# Varying an antibody Fv against a Bacillales acylphosphatase

The starting design was an antibody Fv modelled against an acylphosphatase from Bacillales, with loops from both VH and VL resting on a patch of target loops and helices. Nothing was measured in the lab: every structure and every outcome here came from computational prediction.

Target sequence: MNKRHHLIVEGKVQGVGFRYFTQEQAQHYGLAGWVRNLPDGTVELEAEGDDQQFDAFLEAIKTKNRFAKVEHIQHQIRDARNEEEGFTVKH

Starting design: VH: EVQLVQSGAEVKKPGESLKISCKGSGYTSINVFIGWVRQMPGKGLEWMGIIFLGDLDTRYSPSFQGQVTISADKSITTAYLQWSSLKASDTAMYYCARISGEPGAPEPLLWGQGTLVTVSS VL: DIVMTQTPLSSPVTLGQPASISCRSSQSLLNSLGIYGLSWLQQRPGQPPRLLIYEATNRASGVPDRFSGSGAGTDFTLKISRVEAEDVGVYYCMQDLPMLFTFGGGTKVEIK

Computed backbone of the complex, before any changes:
């Protein structure tokens, strides 16, 4: 069952390649959605897809970027939109 | 093979603008940082700032924030360092360096040949 | 800001003898992958810097095995087991933890 996840990622997550890394991981796990930087220094993303794939994606973005330090994630579940075929970096 | 090639030496006067470049060759990945390093005559190395080619985000050392602009054109794997108004104290050798974003990369750090900038009246 | 302190500032060495250079950081250099973000660079006179050691202990491609790196936490060492004439130059430690990269002040190795 596909779910849509909304995340606000807090920590040392801007200027460290985190959006590119997030896009690469979402593509690897077959998730659709987007990621963007917010003015307050956090990163916002939505990811939609299979629950097991999302769980693996989440673990990767929390721990596997060489230069980022994820300190906290605000997480909400939303209804699936089924409107995206890939995962994009927004500006 | 894999190289960073910097633009040539510059002789400028105080108050003039300048933009120097650092072009990567032998690779096309944008999962890299390009950093700029100053070496004043007879002095050590100082990081000025970095740019990530994948998303063009920049970070500056506090000493250089507001003093220079770092930018890039990722389509040609080129980073730039720019002054709007040079000072005599900007006389230095400027290096670029490529830092891989890949964990465990076999070539984690490459250096350009340097660009000598001389600022005198 | 991570401060990198190198000692000694100058290391005059007899040809064929060992040299040892120390680098201390103001905080642990362990990154999120469990790897120390500590590199050693060599700058020969009139040349750009060259990577010698990365991730505290790994020799870069083409670097002779007389160069070795060690250390953990905040204390790191570069050793040259038998100094050769071509080893003259300034050696820098460098950290690459997130947000800011910084260099140590440098250690000049010279033949006495």
């Amino acid at each position: 069952m596909n779910k849509r996840h909304h995340l606000i990622v807090e920590g040392k997550v801007q200027g460290v390649g985190f959006r590119y890394f997030t896009q690469e991981q979402a593509q690897h796990y077959g998730l659709a959605g987007w990621v963007r930087n917010l003015p307050d220094g956090t990163v916002e993303l939505e990811a939609e897809g299979d629950d097991q794939q999302f769980d693996a994606f989440l673990e990767a973005i929390k721990t596997k970027n060489r230069f980022a330090k994820v300190e906290h994630i605000q997480h909400q579940i939303r209804d699936a939109r089924n409107e995206e075929e890939g995962f994009t970096v927004k500006h | 093979e894999v190289q960073l090639v910097q633009s040539g030496a510059e002789v400028k006067k105080p108050g003039e603008s300048l933009k120097i470049s650092c072009k990567g060759s032998g690779y096309t990945s944008i999962n890299v940082f390009i950093g700029w390093v100053r070496q004043m005559p007879g002095k050590g190395l100082e990081w000025m700032g970095i740019i990530f080619l994948g998303d063009l985000d920049t970070r500056y050392s506090p000493s250089f924030q507001g003093q220079v602009t770092i930018s890039a054109d990722k389509s040609i794997t080129t980073a730039y360092l720019q002054w709007s108004s040079l000072k005599a104290s900007d006389t230095a050798m400027y290096y670029c360096a490529r830092i891989s974003g890949e964990p465990g990369a076999p070539e984690p750090l490459l250096w350009g040949q340097g660009t000598l900038v001389t600022v005198s009246s | 800001d991570i401060v990198m302190t190198q000692t000694p500032l100058s290391s005059p060495v007899t040809l064929g003898q060992p040299a040892s250079i120390s680098c201390r950081s103001s905080q642990s250099l362990l990154n999120s992958l469990g790897i120390y973000g500590l590199s050693w660079l060599q700058q020969r006179p009139g040349q750009p810097p060259r990577l010698l050691i990365y991730e505290a202990t790994n020799r870069a491609s083409g670097v002779p095995d007389r160069f070795s790196g060690s250390g953990a936490g905040t204390d790191f060492t570069l050793k040259i087991s038998r100094v050769e004439a071509e080893d003259v130059g300034v050696y820098y430690c460098m950290q690459d933890l997130p947000m800011l990269f910084t260099f140590g002040g440098g250690t000049k190795v010279e033949i006495k």

Residues are numbered sequentially along each chain, and those without a VH or VL label belong to the target.

On one side of the site, VH Ile30, VH Asn31 and VH Phe52 gathered around the helical Tyr20, while VH Asp55 and VH Asp57 formed salt bridges with Arg19. In the middle, VH Phe33 lay against the loop residues Val16 and Phe67, and VL Phe101 also met Phe67. On the other side, Arg66 formed a salt bridge with VL Asp96 and a hydrogen bond with the backbone of VH Ser100. Each trial was built on, and compared with, the best variant so far, called the working design.

Trial 1. VH Ile99→Thr with VL Leu33→Tyr ranked lower than the starting design. VH Ile99 had only grazed Phe67, while VL Leu33 had rested against Lys64 and Arg66. The variant could not be placed reliably on the target, so its contacts offered no explanation, and both mutations were dropped.

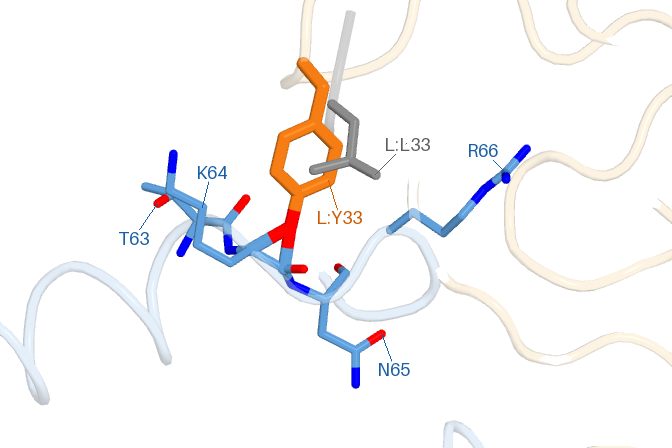
VL Leu33→Tyr beside target Thr63, Lys64, Asn65 and Arg66, with the old side chain in gray, the new one in orange and the target residues in blue. These views use one predicted model apiece and draw its polar contacts as dashes; the text goes by what most predictions agree on, which may be fewer bonds.

Trial 2. VH Pro103→Leu scored above the starting design. The proline had made no consistent contact, whereas the leucine lay against Lys64 and Arg66 and formed a backbone-to-backbone hydrogen bond with Lys64. Replacing proline frees the backbone and restores its amide hydrogen, which may have helped the loop fit. The whole Fv also shifted. VH Asp57 lost its hold on Gly15 and Arg19, but VH Arg59 bonded to the Gly15 backbone, VH Gly101 bonded to the Arg66 backbone, and VH Glu102 met Phe21. This became the working design.

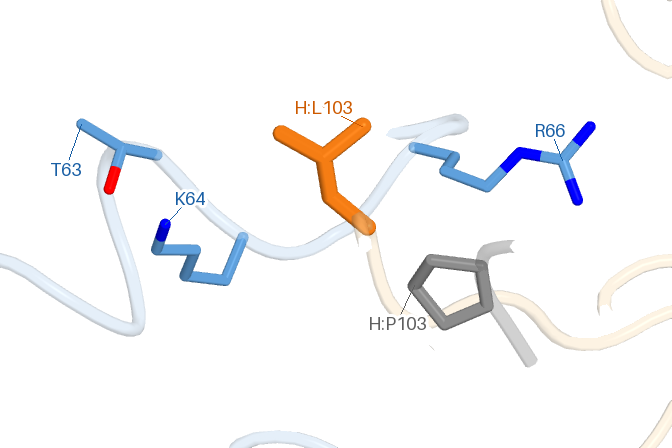
VH Pro103→Leu with target Thr63, Lys64 and Arg66.

Trial 3. For VH Leu103→Arg with VL Asp96→Gln, the predicted effect was strongly negative. The leucine had contacted Lys64 and Arg66, and the aspartate had paired with Arg66. No dependable binding geometry emerged. Adding a positive charge and removing a negative one near these basic residues plausibly hurt, though the two effects could not be separated.

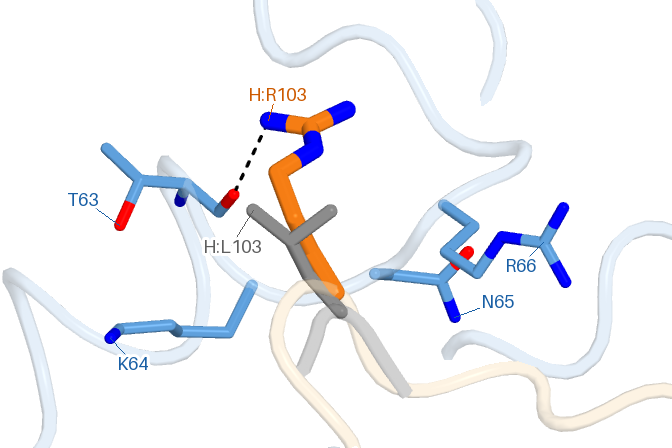
VH Leu103→Arg near target Lys64, Asn65 and Arg66.

Trial 4. VH Phe52→Tyr was predicted to bind more weakly. The phenylalanine had sat against Gly17 and Tyr20, and with tyrosine the Fv's placement became uncertain. Since the only addition was a hydroxyl, this spot may have lacked the room or the hydrogen-bond partner for one.

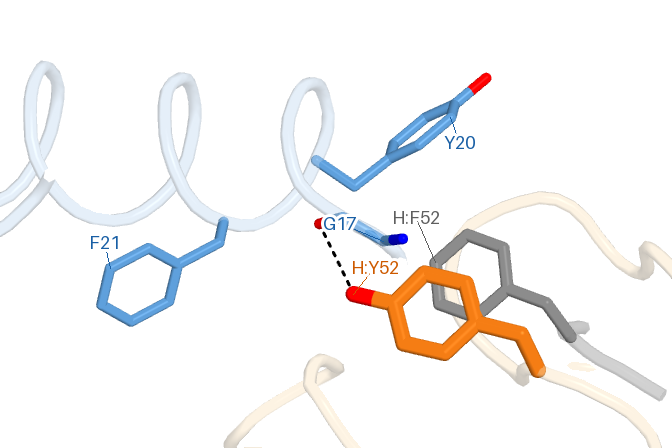
VH Phe52→Tyr with target Gly17, Tyr20 and Phe21.

Trial 5. VH Asp55→Phe ranked far lower than the working design. The aspartate had formed a salt bridge with Arg19 and touched Tyr20. The variant gave no trustworthy pose, but a neutral ring cannot replace a charge pair, making that loss a likely cause.

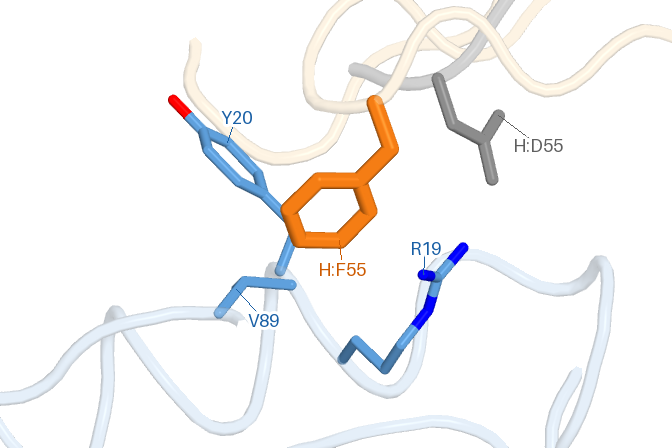
VH Asp55→Phe beside target Arg19, Tyr20 and Val89.

Trial 6. With VL Leu33→Asn, predicted affinity was higher. In the shifted pose, the leucine had leaned on Thr63. Asparagine kept that contact and added a hydrogen bond to the Thr63 backbone, suggesting that this edge of the site suited a small polar group. Although VH Phe33 lost its contact with Val16, the mutation was carried forward.

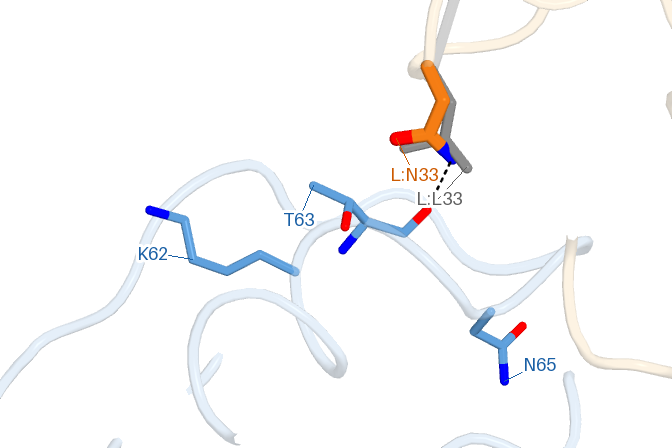
VL Leu33→Asn with target Lys62, Thr63 and Asn65.

Trial 7. VH Asn31→Trp scored below the working design. The asparagine had contacted Phe21. Tryptophan did too, while also reaching Gly17 and Asn65 and hydrogen bonding to the Val16 backbone. Across the interface, however, VL Asn33 lost its bond to Thr63. Fitting the large ring may have disturbed the rest of the site more than the local gains were worth.

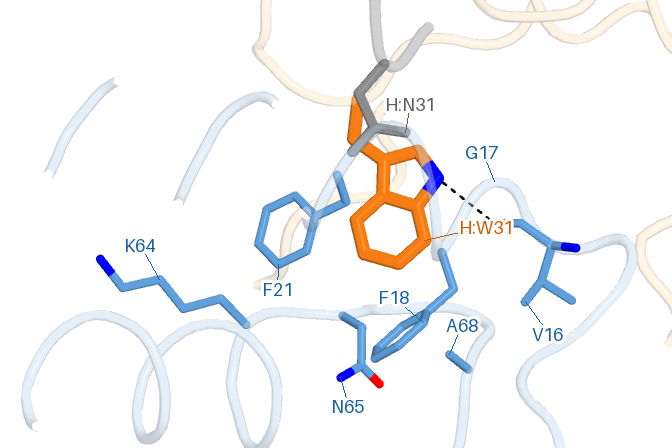
VH Asn31→Trp among target Val16, Gly17, Phe21 and Asn65.

Trial 8. VH Ser29→Val with VH Gly101→Thr left the ranking essentially unchanged. Valine gave up the serine's hydrogen bond to Glu24, and threonine preserved the glycine's backbone bond with Arg66. Elsewhere, VH Asn31 picked up Tyr20 and Glu24, and VH Phe33 regained Val16. Gains and losses may have cancelled, and neither mutation was kept.

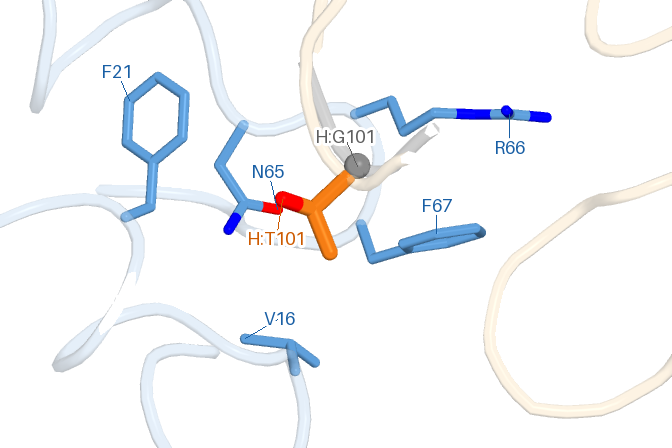
VH Gly101→Thr near target Phe21, Asn65, Arg66 and Phe67.

Trial 9. VL Asn33→Ser with VL Pro98→Glu had a positive predicted effect. Serine kept the hydrogen bond to the Thr63 backbone without the asparagine's packing. Glutamate just brushed Phe67, where proline had made no lasting contact. VH Asn31 settled against Glu24 and VL Asp96 against Arg66, while contacts lapsed between VH Ile30 and Tyr20, VH Asn31 and Phe21, and VL Ser32 and Lys69. These exchanges did not clearly explain the gain, and both mutations entered the working design together.

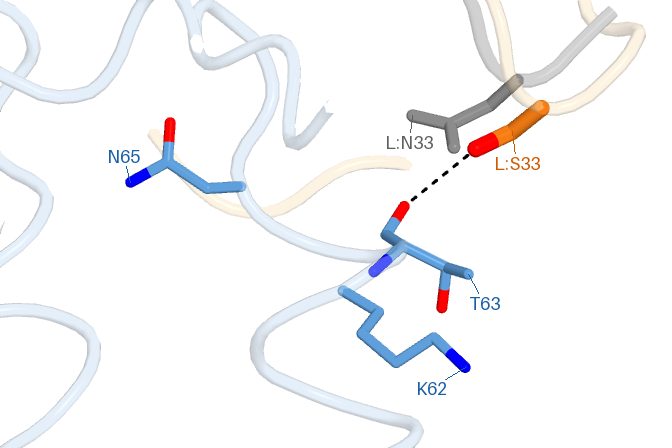
VL Asn33→Ser beside target Lys62, Thr63 and Asn65.

Trial 10. VH Asp55→Trp was predicted to bind much more weakly. Tryptophan spread across Arg19, Tyr20, Val89 and His91, but the aspartate's salt bridge to Arg19 was gone, as were the VH Asn31 and VL Asp96 contacts gained in trial 9. Together with trial 5, this suggested that charge pairing mattered more here than aromatic surface.

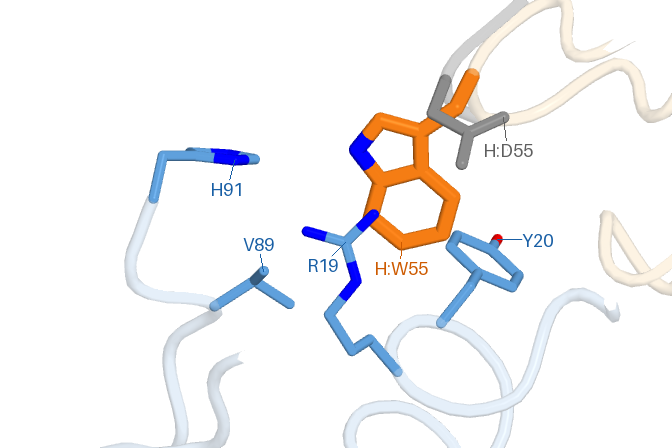
VH Asp55→Trp with target Arg19, Tyr20, Val89 and His91.

Trial 11. VH Ser100→Ile with VH Gly101→Tyr ranked higher. Both positions retained their backbone hydrogen bonds to Arg66. Where glycine had offered no side chain, the tyrosine nestled among Gly17, Phe21, Asn65 and Phe67 and hydrogen bonded to the backbones of Gly17 and Phe21. A ring tipped with a hydroxyl seemed well matched to this mix of aromatic faces and backbone groups, although the isoleucine may also have contributed. Arg66 lost a bond to the VH Pro108 backbone and its packing with VL Asp96. Both mutations were kept.

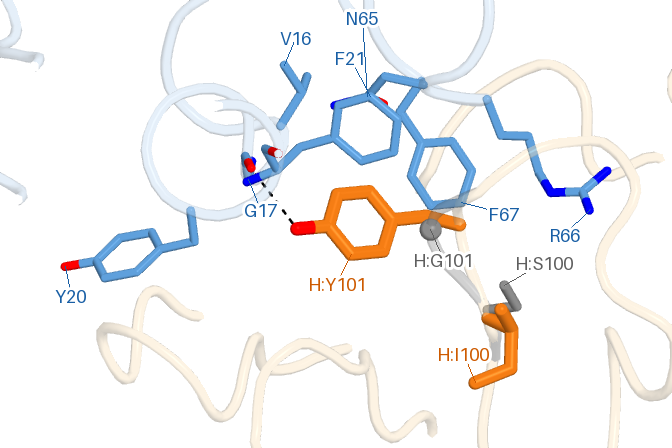
VH Gly101→Tyr and VH Ser100→Ile with target Gly17, Phe21, Asn65, Arg66 and Phe67.

Trial 12. VH Asp57→Arg with VH Leu103→Arg lowered predicted affinity. VH position 57 only skimmed Gly15, before and after. VH Arg103 kept the leucine's contacts and added hydrogen bonds to the Thr63 and Arg66 backbones, while VL Ser33 lost its own bond to Thr63. Extra positive charge facing an already basic site may have outweighed the new bonds.

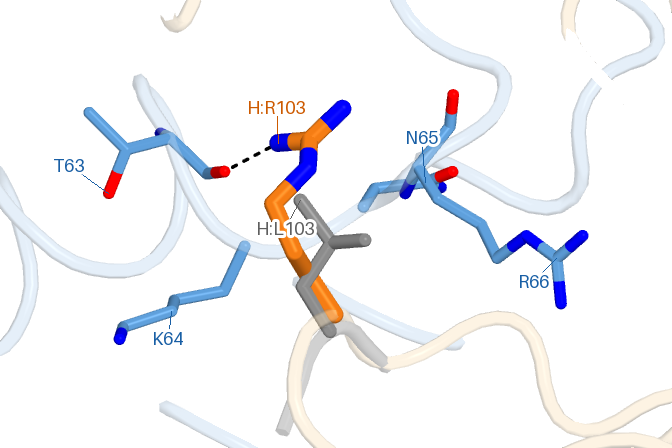
VH Leu103→Arg beside target Thr63, Lys64 and Arg66.

Trial 13. VH Leu103→Asp with VL Asp96→Tyr scored far below the working design. The new aspartate retained the leucine's contacts with Lys64 and Arg66, and the tyrosine pressed against Arg66, which VL Asp96 had by then touched only lightly. VH Arg59 gained a bond to the Gln14 backbone, but VH Tyr101 lost its bond to Gly17. Partly burying a carboxylate or crowding Arg66 could have been costly, but neither mutation was tested alone.

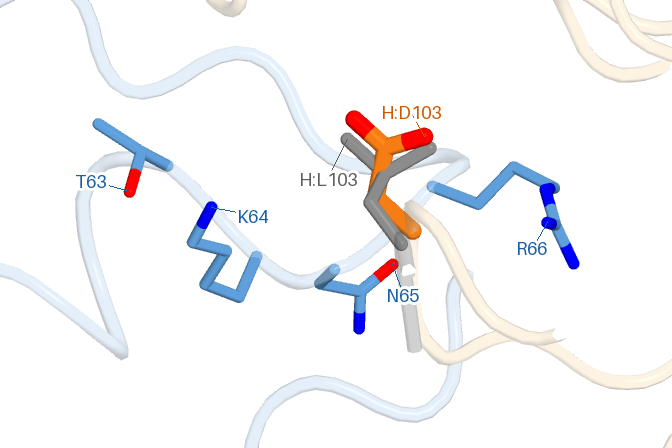
VH Leu103→Asp with target Thr63, Lys64, Asn65 and Arg66.

Trial 14. The predicted effect of VH Asn31→Lys with VH Tyr101→Val was negative. Lysine made fuller contact with Tyr20 and Glu24 than asparagine had, and the VH Gly54 backbone gained a bond to Tyr20. Valine kept the backbone bond with Arg66 and still touched Phe21 and Asn65. It lacked the tyrosine's side-chain hydrogen bonds and its reach to Gly17 and Phe67, which was probably the greater cost.

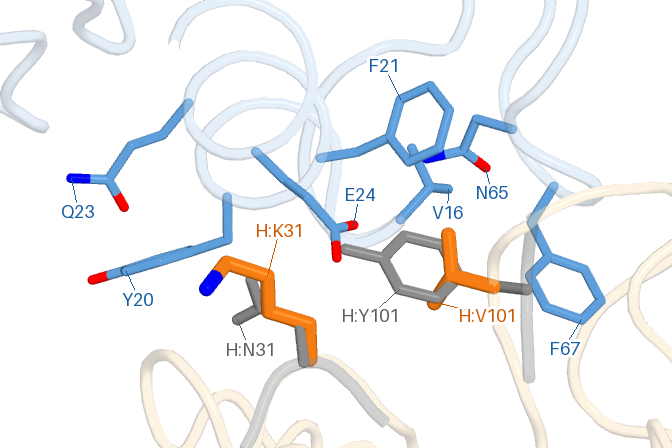
VH Tyr101→Val and VH Asn31→Lys near target Tyr20, Phe21, Glu24 and Asn65.

Trial 15. VH Phe33→Trp with VL Met99→Val ranked much lower. Both original residues had lain against Val16 and Phe67. Tryptophan kept those partners, but the shorter valine reached only Phe67, and VH Tyr101 lost its bond to Gly17. Enlarging one side chain while shortening the other may have distorted a closely fitted hydrophobic cluster.

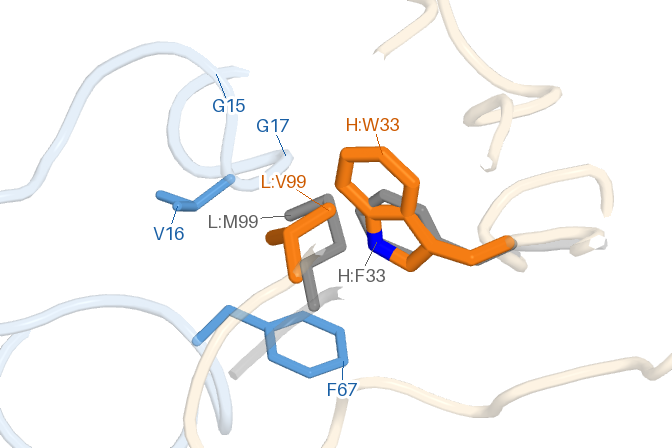
VH Phe33→Trp and VL Met99→Val with target Gly15, Val16, Gly17 and Phe67.

The best design overall was the one from trial 11, which ranked far higher than the start and had a confidently predicted interface. It carried VH Ser100→Ile, VH Gly101→Tyr, VH Pro103→Leu, VL Leu33→Ser and VL Pro98→Glu.

Final design: VH: EVQLVQSGAEVKKPGESLKISCKGSGYTSINVFIGWVRQMPGKGLEWMGIIFLGDLDTRYSPSFQGQVTISADKSITTAYLQWSSLKASDTAMYYCARIIYELGAPEPLLWGQGTLVTVSS VL: DIVMTQTPLSSPVTLGQPASISCRSSQSLLNSSGIYGLSWLQQRPGQPPRLLIYEATNRASGVPDRFSGSGAGTDFTLKISRVEAEDVGVYYCMQDLEMLFTFGGGTKVEIK

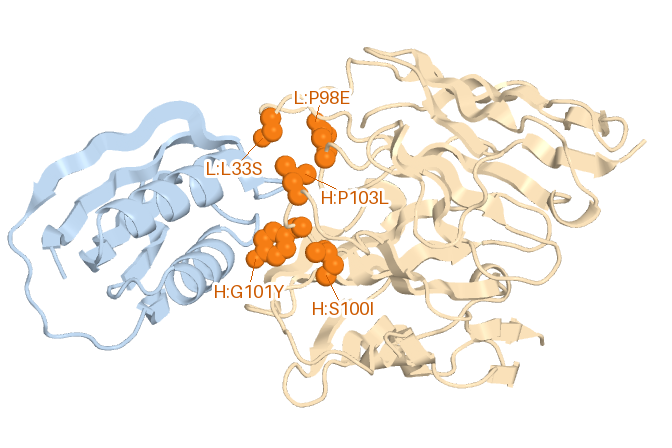
The final complex, with the target in pale blue, the binder in pale orange and the side chains that differ from the start as orange spheres.

Against this target, the predictions favored a snug hydrophobic center, with VH Phe33 and VL Met99 covering Val16 and Phe67, and VH Ile99 and VL Phe101 also meeting Phe67. Alongside it, they favored a VH loop whose backbone bonded to Lys64 and Arg66, with tyrosine at VH 101 reaching Gly17 and Phe21, and leucine at VH 103 against the two basic residues. At the edges, they preferred aspartate at VH 55 for Arg19, phenylalanine at VH 52 against Gly17 and Tyr20, and a small polar residue at VL 33 for the Thr63 backbone.

The predictions disfavored aromatics at VH 55, tyrosine at VH 52 and tryptophan at VH 31. On the evidence of paired mutations only, they also argued against putting either charge at VH 103, replacing VL Asp96, shrinking VH Tyr101 or resizing the hydrophobic center. Extra contacts often failed to help when they came at the expense of an existing salt bridge or hydrogen bond.